# Interface mutations in a nanobody designed against toxin CcdB

The target is toxin CcdB from Acidobacteriota.

Target sequence: MAQFSVHANPNARSKGEVPYLLDVQSDLMSLLATRVVVPLYRPEGARSQALTRLTPEVRFQGMPLIAMVPEMAGIRGRDLGAAVGELASARKEILQAIDLLLTGF

Starting nanobody, numbered sequentially along the chain: QVQLVESGGGLVQAGGSLRLSCAASGFTSSINFMNWFRRAPGKEREFVAAINLGLGKTFYTDSVQGRFTISRDHAKNTVSLQMNSLRPEDTAVYYCAARVFEGSSLNSYWGQGTRVTVSA

All structures and binding effects described here are computed predictions, not measurements.

## CDR1 and the tip of CDR3

Candidate 1 carries F33→I in CDR1, replacing a ring that rests on target P70 and E71. Judged against the starting design, the mutation confers greatly diminished predicted binding. No reliable complex emerges, so a poor fit of the β-branched side chain is only a conjecture.

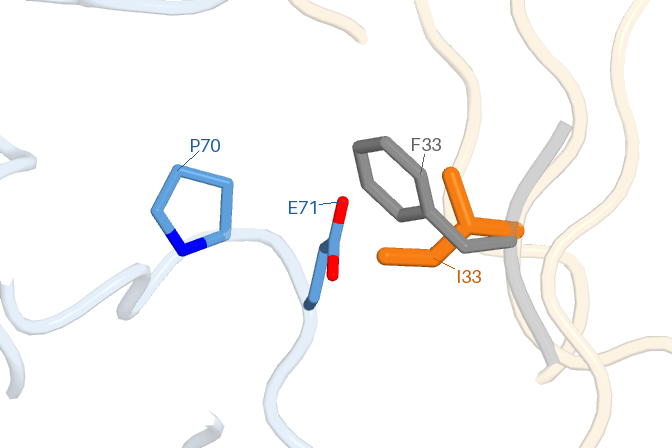
F33→I laid onto the earlier pose, with the old side chain gray, the new one orange and target P70 and E71 blue. Only one of the repeated predictions is pictured each time, with dashes for its possible hydrogen bonds; the description keeps to bonds found in a majority of the models.

Candidate 2 combines F33→A with F101→W in CDR3, where phenylalanine sits among target L21, V37, A73 and I75. The model returns severely impaired binding, without a dependable pose. Tryptophan may be too large for this hydrophobic strand surface, but the two mutations are not separated.

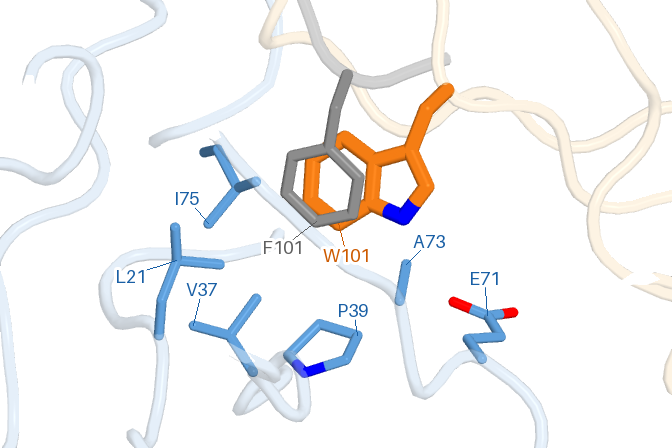
F101→W among target L21, V37, A73 and I75.

Candidate 3 pairs N35→H with S104→H. Binder N35 grazes target Q49, while S104 lies against target D79 and hydrogen-bonds to its backbone. The model suggests far lower affinity and cannot place the binder with confidence. Either imidazole ring could crowd its site. The starting sequence remains the working design.

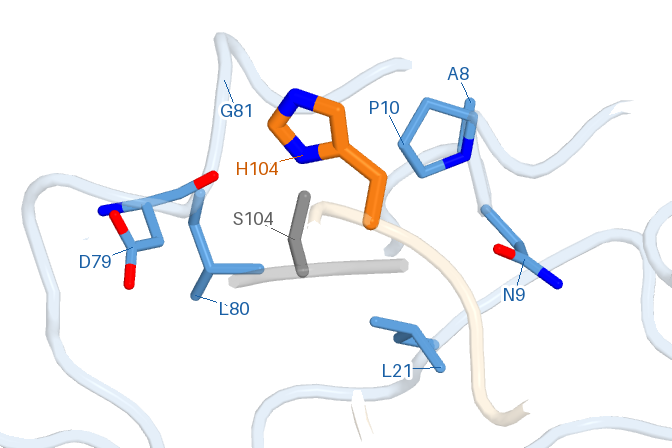
S104→H laid onto the earlier pose, near target P10, D79 and L80.

## CDR3 and the target loops around it

Candidate 4 introduces L106→Y. The leucine contacts target V18 and P39, and its backbone hydrogen-bonds to target N9 and S14. Relative to the working design, the mutation confers greatly improved predicted binding and is carried forward. Tyrosine keeps these contacts except the bond to S14, reaches target L21 and hydrogen-bonds to target E71. Its ring probably covers the nonpolar patch more fully while presenting a hydroxyl to the acidic edge.

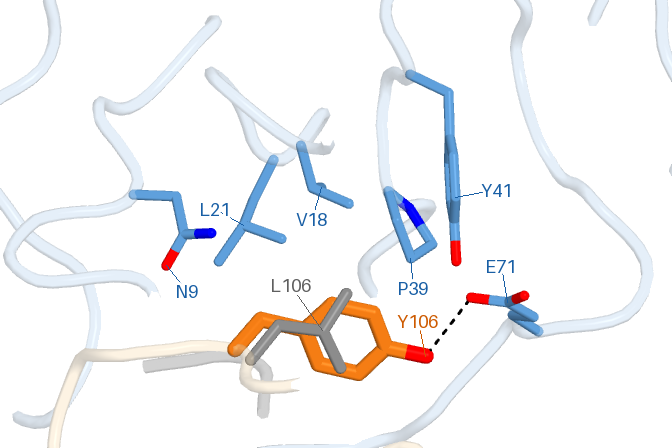
L106→Y beside target V18, L21, P39 and E71.

Candidate 5 adds S104→A and N107→D. Binder S104 rests on target D79, and N107 now only brushes target N11 and S14. The computed result is improved binding, and both mutations join the working design. A104 touches target D79 and L80, while D107 settles against N11 and S14 and forms a salt bridge with target R13. CDR2 also gains contacts with target M72 and L102, although framework F47 leaves target Q49. Charge pairing and closer packing may both contribute.

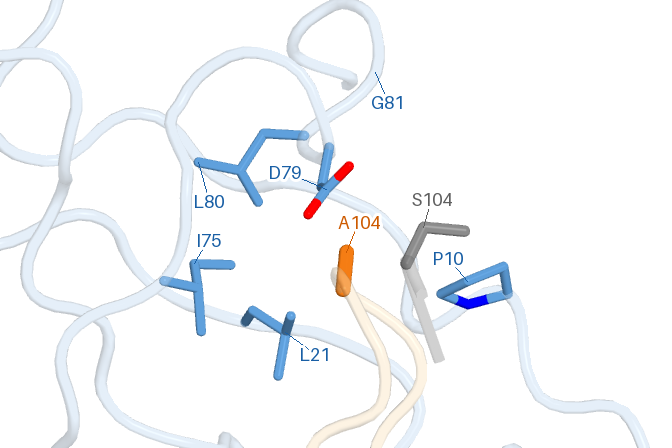
S104→A near target P10, D79 and L80.

Candidate 6 makes the exchanges F33→Y and Y106→F. Binder F33 lies on target P70 and E71, while Y106 now meets target V18, P39 and Y41 and bonds to E71. Modelled affinity ends up far lower than before, with no trustworthy pose. Phenylalanine lacks the hydroxyl that could bond to E71, but the hydroxyl added at position 33 may also interfere.

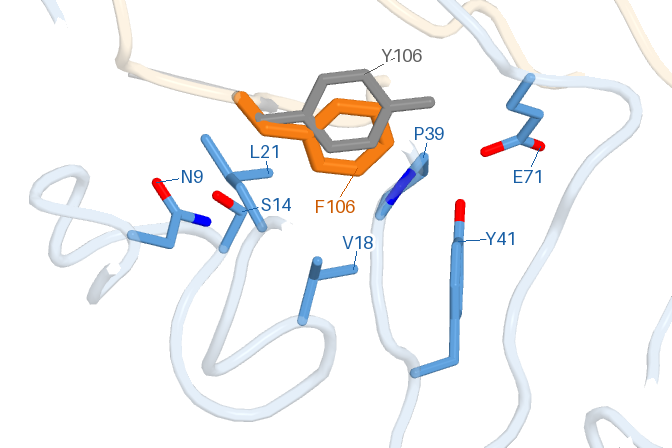
Y106→F beside target V18, P39, Y41 and E71.

Candidate 7 carries the reversion Y106→L alone, replacing the same ring and hydroxyl. Compared with the working design, it confers diminished predicted binding. Leucine retains the backbone bonds and the packing on target V18 and P39 but loses target Y41 and E71, which supports a role for tyrosine's longer, polar-tipped side chain.

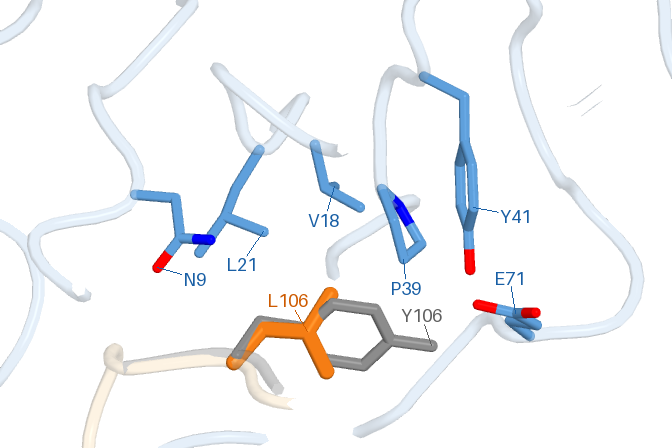
Y106→L beside target V18, P39, Y41 and E71.

Candidate 8 couples Y106→L with D107→M, replacing the aspartate paired with target R13. The model reports severely impaired binding and no convincing complex. Because the drop exceeds that for Y106→L alone, methionine appears to add a penalty, plausibly by removing the salt bridge.

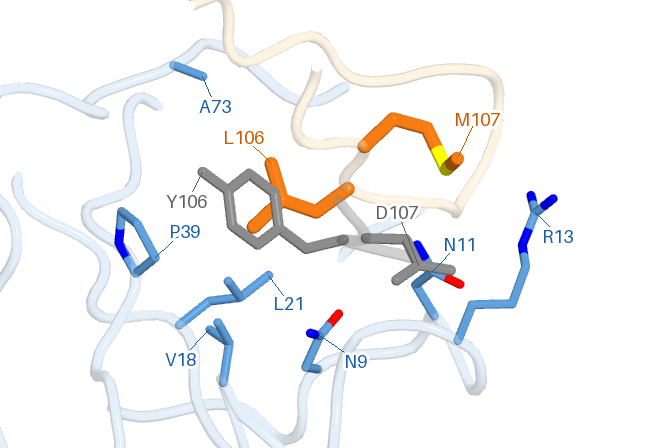
Y106→L and D107→M near target N11, R13, V18 and P39.

Candidate 9 places F101→V in the patch formed by target L21, V37, A73 and I75. The prediction leaves affinity far below that of the working design. The binding geometry is unresolved, but valine is probably too short to span the surface that phenylalanine covers.

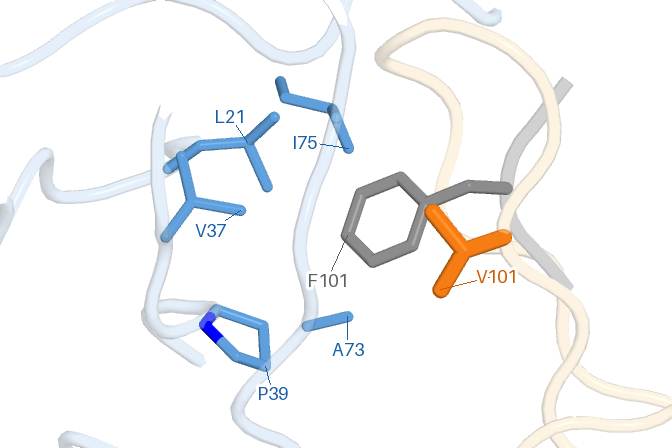
F101→V among target L21, V37, A73 and I75.

## Around target E71 and the N9–S14 loop

Candidate 10 combines F33→N, at the contact with target P70 and E71, and D107→K, which reverses the charge facing target R13. The pair confers weaker predicted binding than the working design. N33 touches only E71, and K107 only target N11. Loss of the salt bridge and repulsion from R13 are plausible causes, although the change at position 33 and shifted framework contacts may share responsibility.

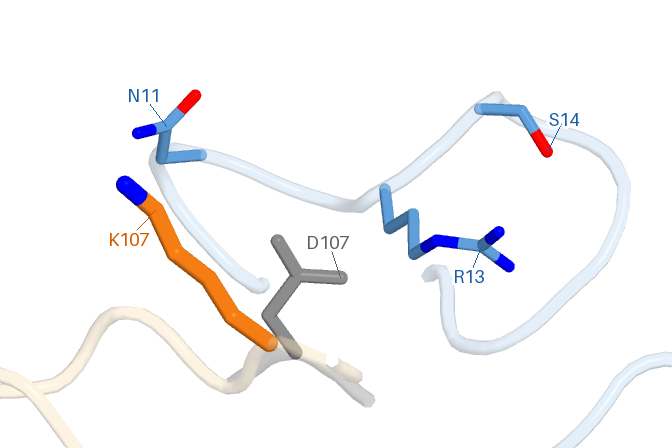
D107→K facing target N11, R13 and S14.

Candidate 11 contains N35→D, at the fringe of target Q49, and Y106→W, replacing the tyrosine bonded to target E71. The calculation gives severely impaired binding, with no reliable placement. The bulkier indole may not reproduce tyrosine's fit, and a new charge at position 35 may also be costly.

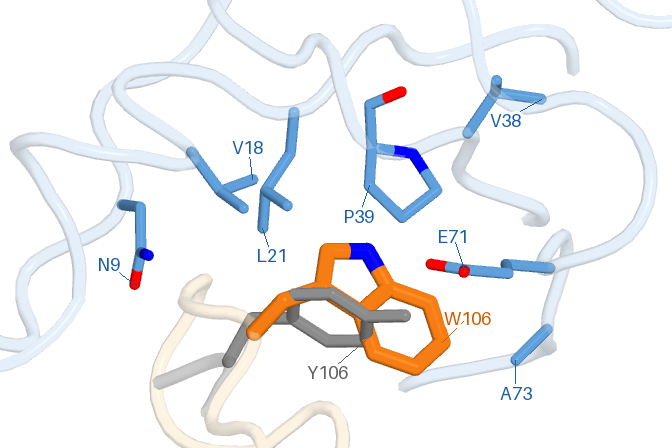
Y106→W laid onto the earlier pose, near target V18, L21, P39 and E71.

Candidate 12 introduces S108→A at a residue whose backbone hydrogen-bonds to target R13. The model suggests that affinity falls sharply. A108 instead touches target F105, and binder K57, R99 and Y106 lose contacts with target L102, Q49 and Y41, respectively. Alanine could make the same backbone bond, so the contacts do not fully explain the drop. Serine may help to shape the loop.

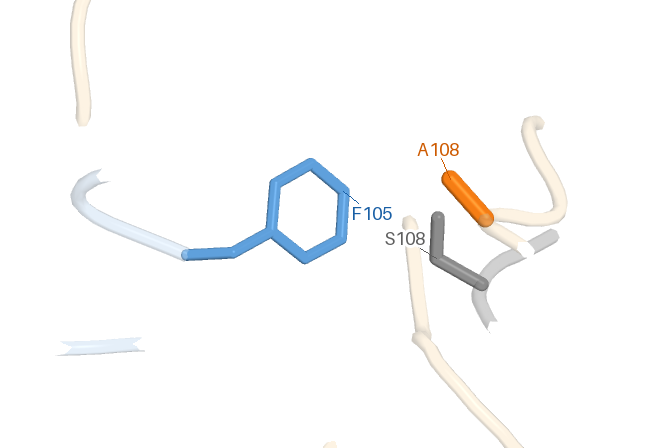
S108→A near target F105, with the old binder laid onto the new pose.

Candidate 13 carries F33→K and S105→Q, altering the ring on target P70 and E71 and a serine hydrogen-bonded to target N11. Against the working design, these confer greatly diminished predicted binding. With no dependable structure, the loss cannot be traced to either of the long, flexible replacements.

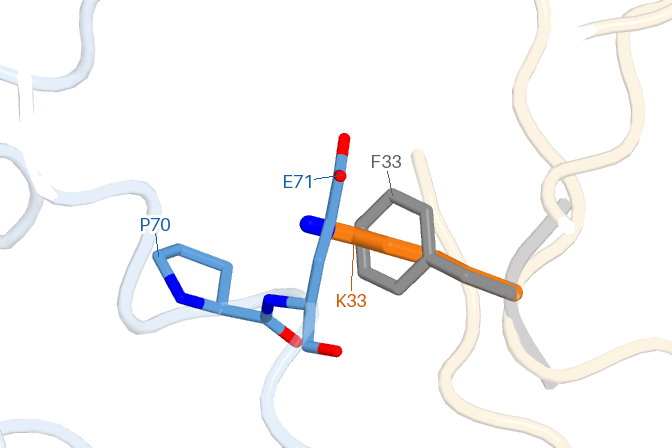
F33→K laid onto the earlier pose, beside target P70 and E71.

Candidate 14 makes the single mutation Y106→N, at the contact with target V18, P39, Y41 and E71. The model output is severely impaired binding and an uncertain pose. Asparagine can form hydrogen bonds but probably lacks the reach and nonpolar surface that suit this site.

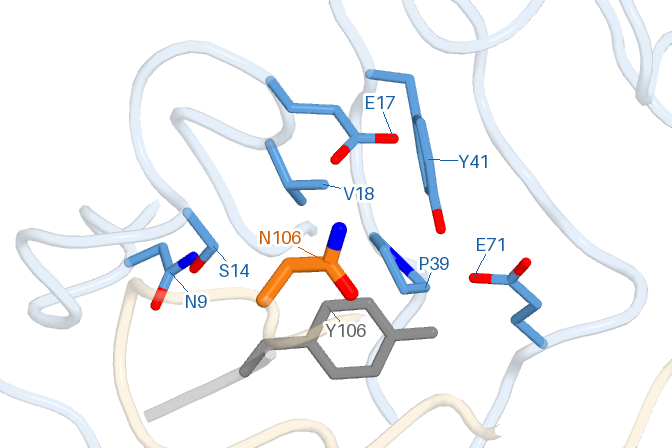
Y106→N laid onto the earlier pose, near target V18, P39, Y41 and E71.

Candidate 15 pairs F33→A with R99→K. Binder F33 covers target P70 and E71, while R99 forms a salt bridge with E71 and a hydrogen bond with target Q49. Predicted affinity is higher than before, and both mutations are carried forward. A33 scarcely reaches E71, whereas K99 keeps the salt bridge and bonds to target Y41. Binder N32 trades its contact with target A73 for a bond to the E71 backbone, and binder N35 bonds to Q49. The smaller side chains may let neighboring polar groups settle into place, but neither mutation is tested alone.

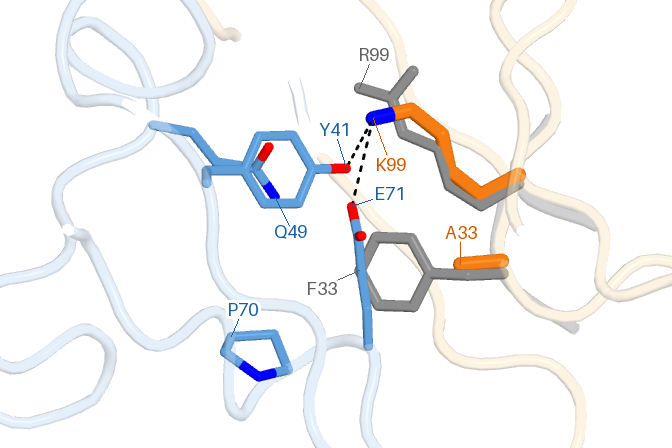
R99→K and F33→A near target Y41, Q49, P70 and E71.

## CDR2 and the polar contacts of CDR1 and CDR3

Candidate 16 combines K57→G in CDR2 with Y106→R. The lysine leans on L101 in a target helix, and the tyrosine lies across target V18, P39, Y41 and E71. Judged against the working design, the pair confers much weaker predicted binding, and no credible complex forms. Arginine may suit the nonpolar patch poorly, while glycine removes packing and could loosen CDR2.

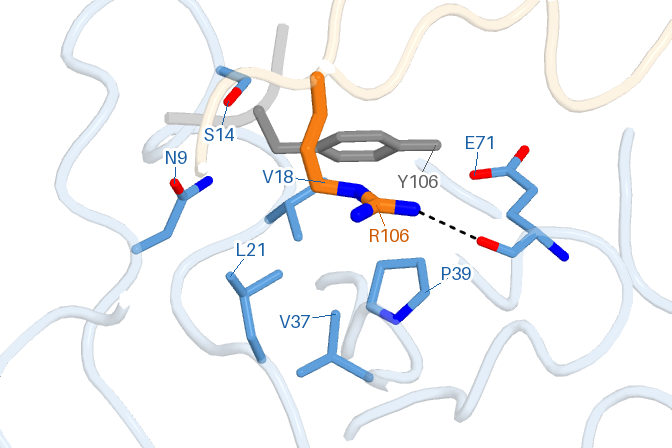
Y106→R near target V18, L21, P39 and E71.

Candidate 17 introduces F59→Y, where the ring sits among target L51, L54, P70 and L101. The model returns essentially unaltered binding, so F59 stays. Tyrosine gains a hydrogen bond to target Q49 and loses contact with L101, while binder L55 and K57 pick up nearby packing. The gains and losses appear to offset each other.

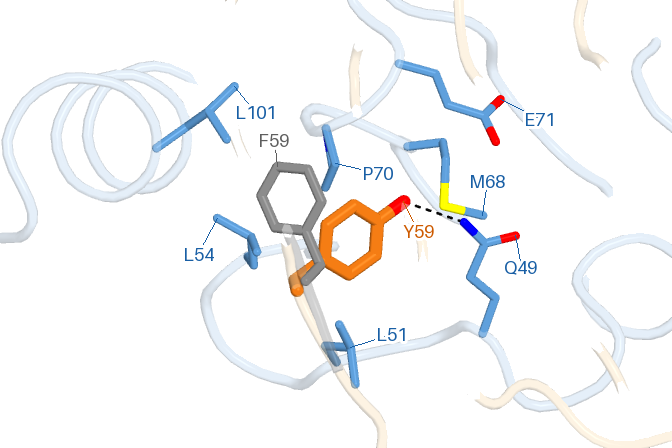
F59→Y among target Q49, L51, L54, P70 and L101.

Candidate 18 carries N32→D, replacing the amide that bonds to the backbone of target E71. The model puts affinity far lower than before and finds no secure pose. Aspartate has a similar shape, so the likely causes are the loss of a hydrogen-bond donor and a negative charge close to E71.

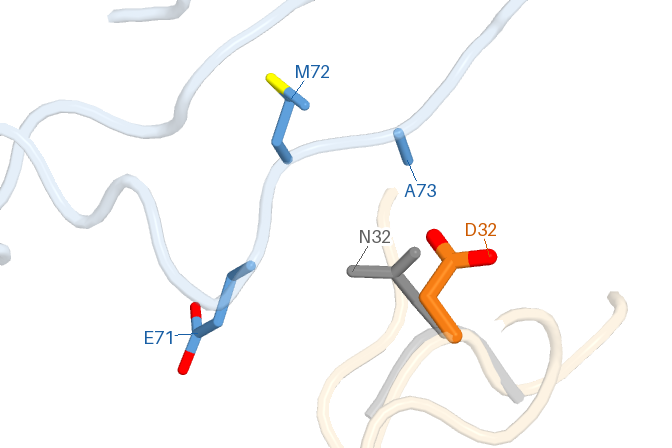
N32→D laid onto the earlier pose, beside target E71, M72 and A73.

Candidate 19 couples K57→G, at the contact with target L101, with D107→H, at the contact with target N11, R13 and S14. Relative to the working design, they confer diminished predicted binding and are not kept. G57 makes no stable contact, and H107 only skims N11 and S14, without a salt bridge. Either loss could account for the result.

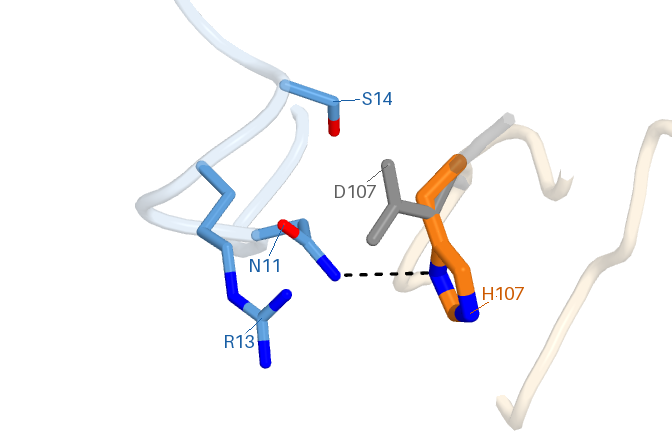
D107→H facing target N11, R13 and S14.

## The whole interface

Candidate 15 is the best design overall, with far stronger predicted binding than the start and a confidently modelled interface. It carries F33→A, R99→K, S104→A, L106→Y and N107→D.

Final sequence: QVQLVESGGGLVQAGGSLRLSCAASGFTSSINAMNWFRRAPGKEREFVAAINLGLGKTFYTDSVQGRFTISRDHAKNTVSLQMNSLRPEDTAVYYCAAKVFEGASYDSYWGQGTRVTVSA

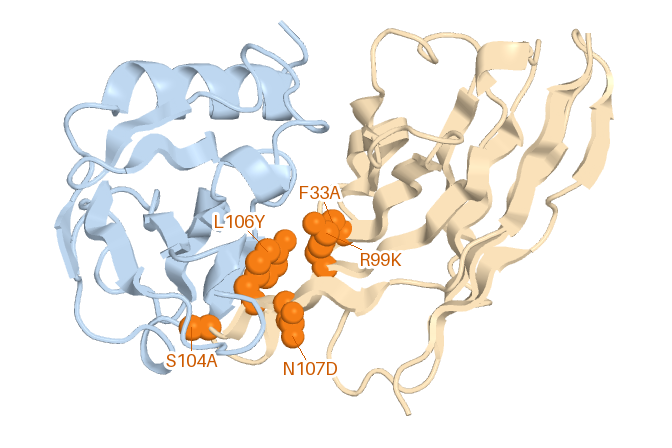
The final complex, with the target pale blue, the binder pale orange and side chains that differ from the start as orange spheres.

The predictions favor aromatic anchors in CDR3: phenylalanine at 101 on the target's hydrophobic strands, and tyrosine at 106, which combines packing with a bond to target E71. In CDR2, position 59 accepts either ring against the target's leucine-rich patch.

Around these anchors, they favor matched polar groups: aspartate at 107 opposite target R13, a positive residue at 99 opposite target E71, a neutral amide at 32 and serine at 108. Alanine suits position 33 alongside K99, and position 104 alongside D107, although these benefits are seen only as pairs.

The predictions argue against shrinking binder positions 101 or 106, and against aspartate at 32, isoleucine at 33 or alanine at 108. Replacing D107 or putting glycine at 57 also appears unfavorable, though that evidence comes only from combined mutations.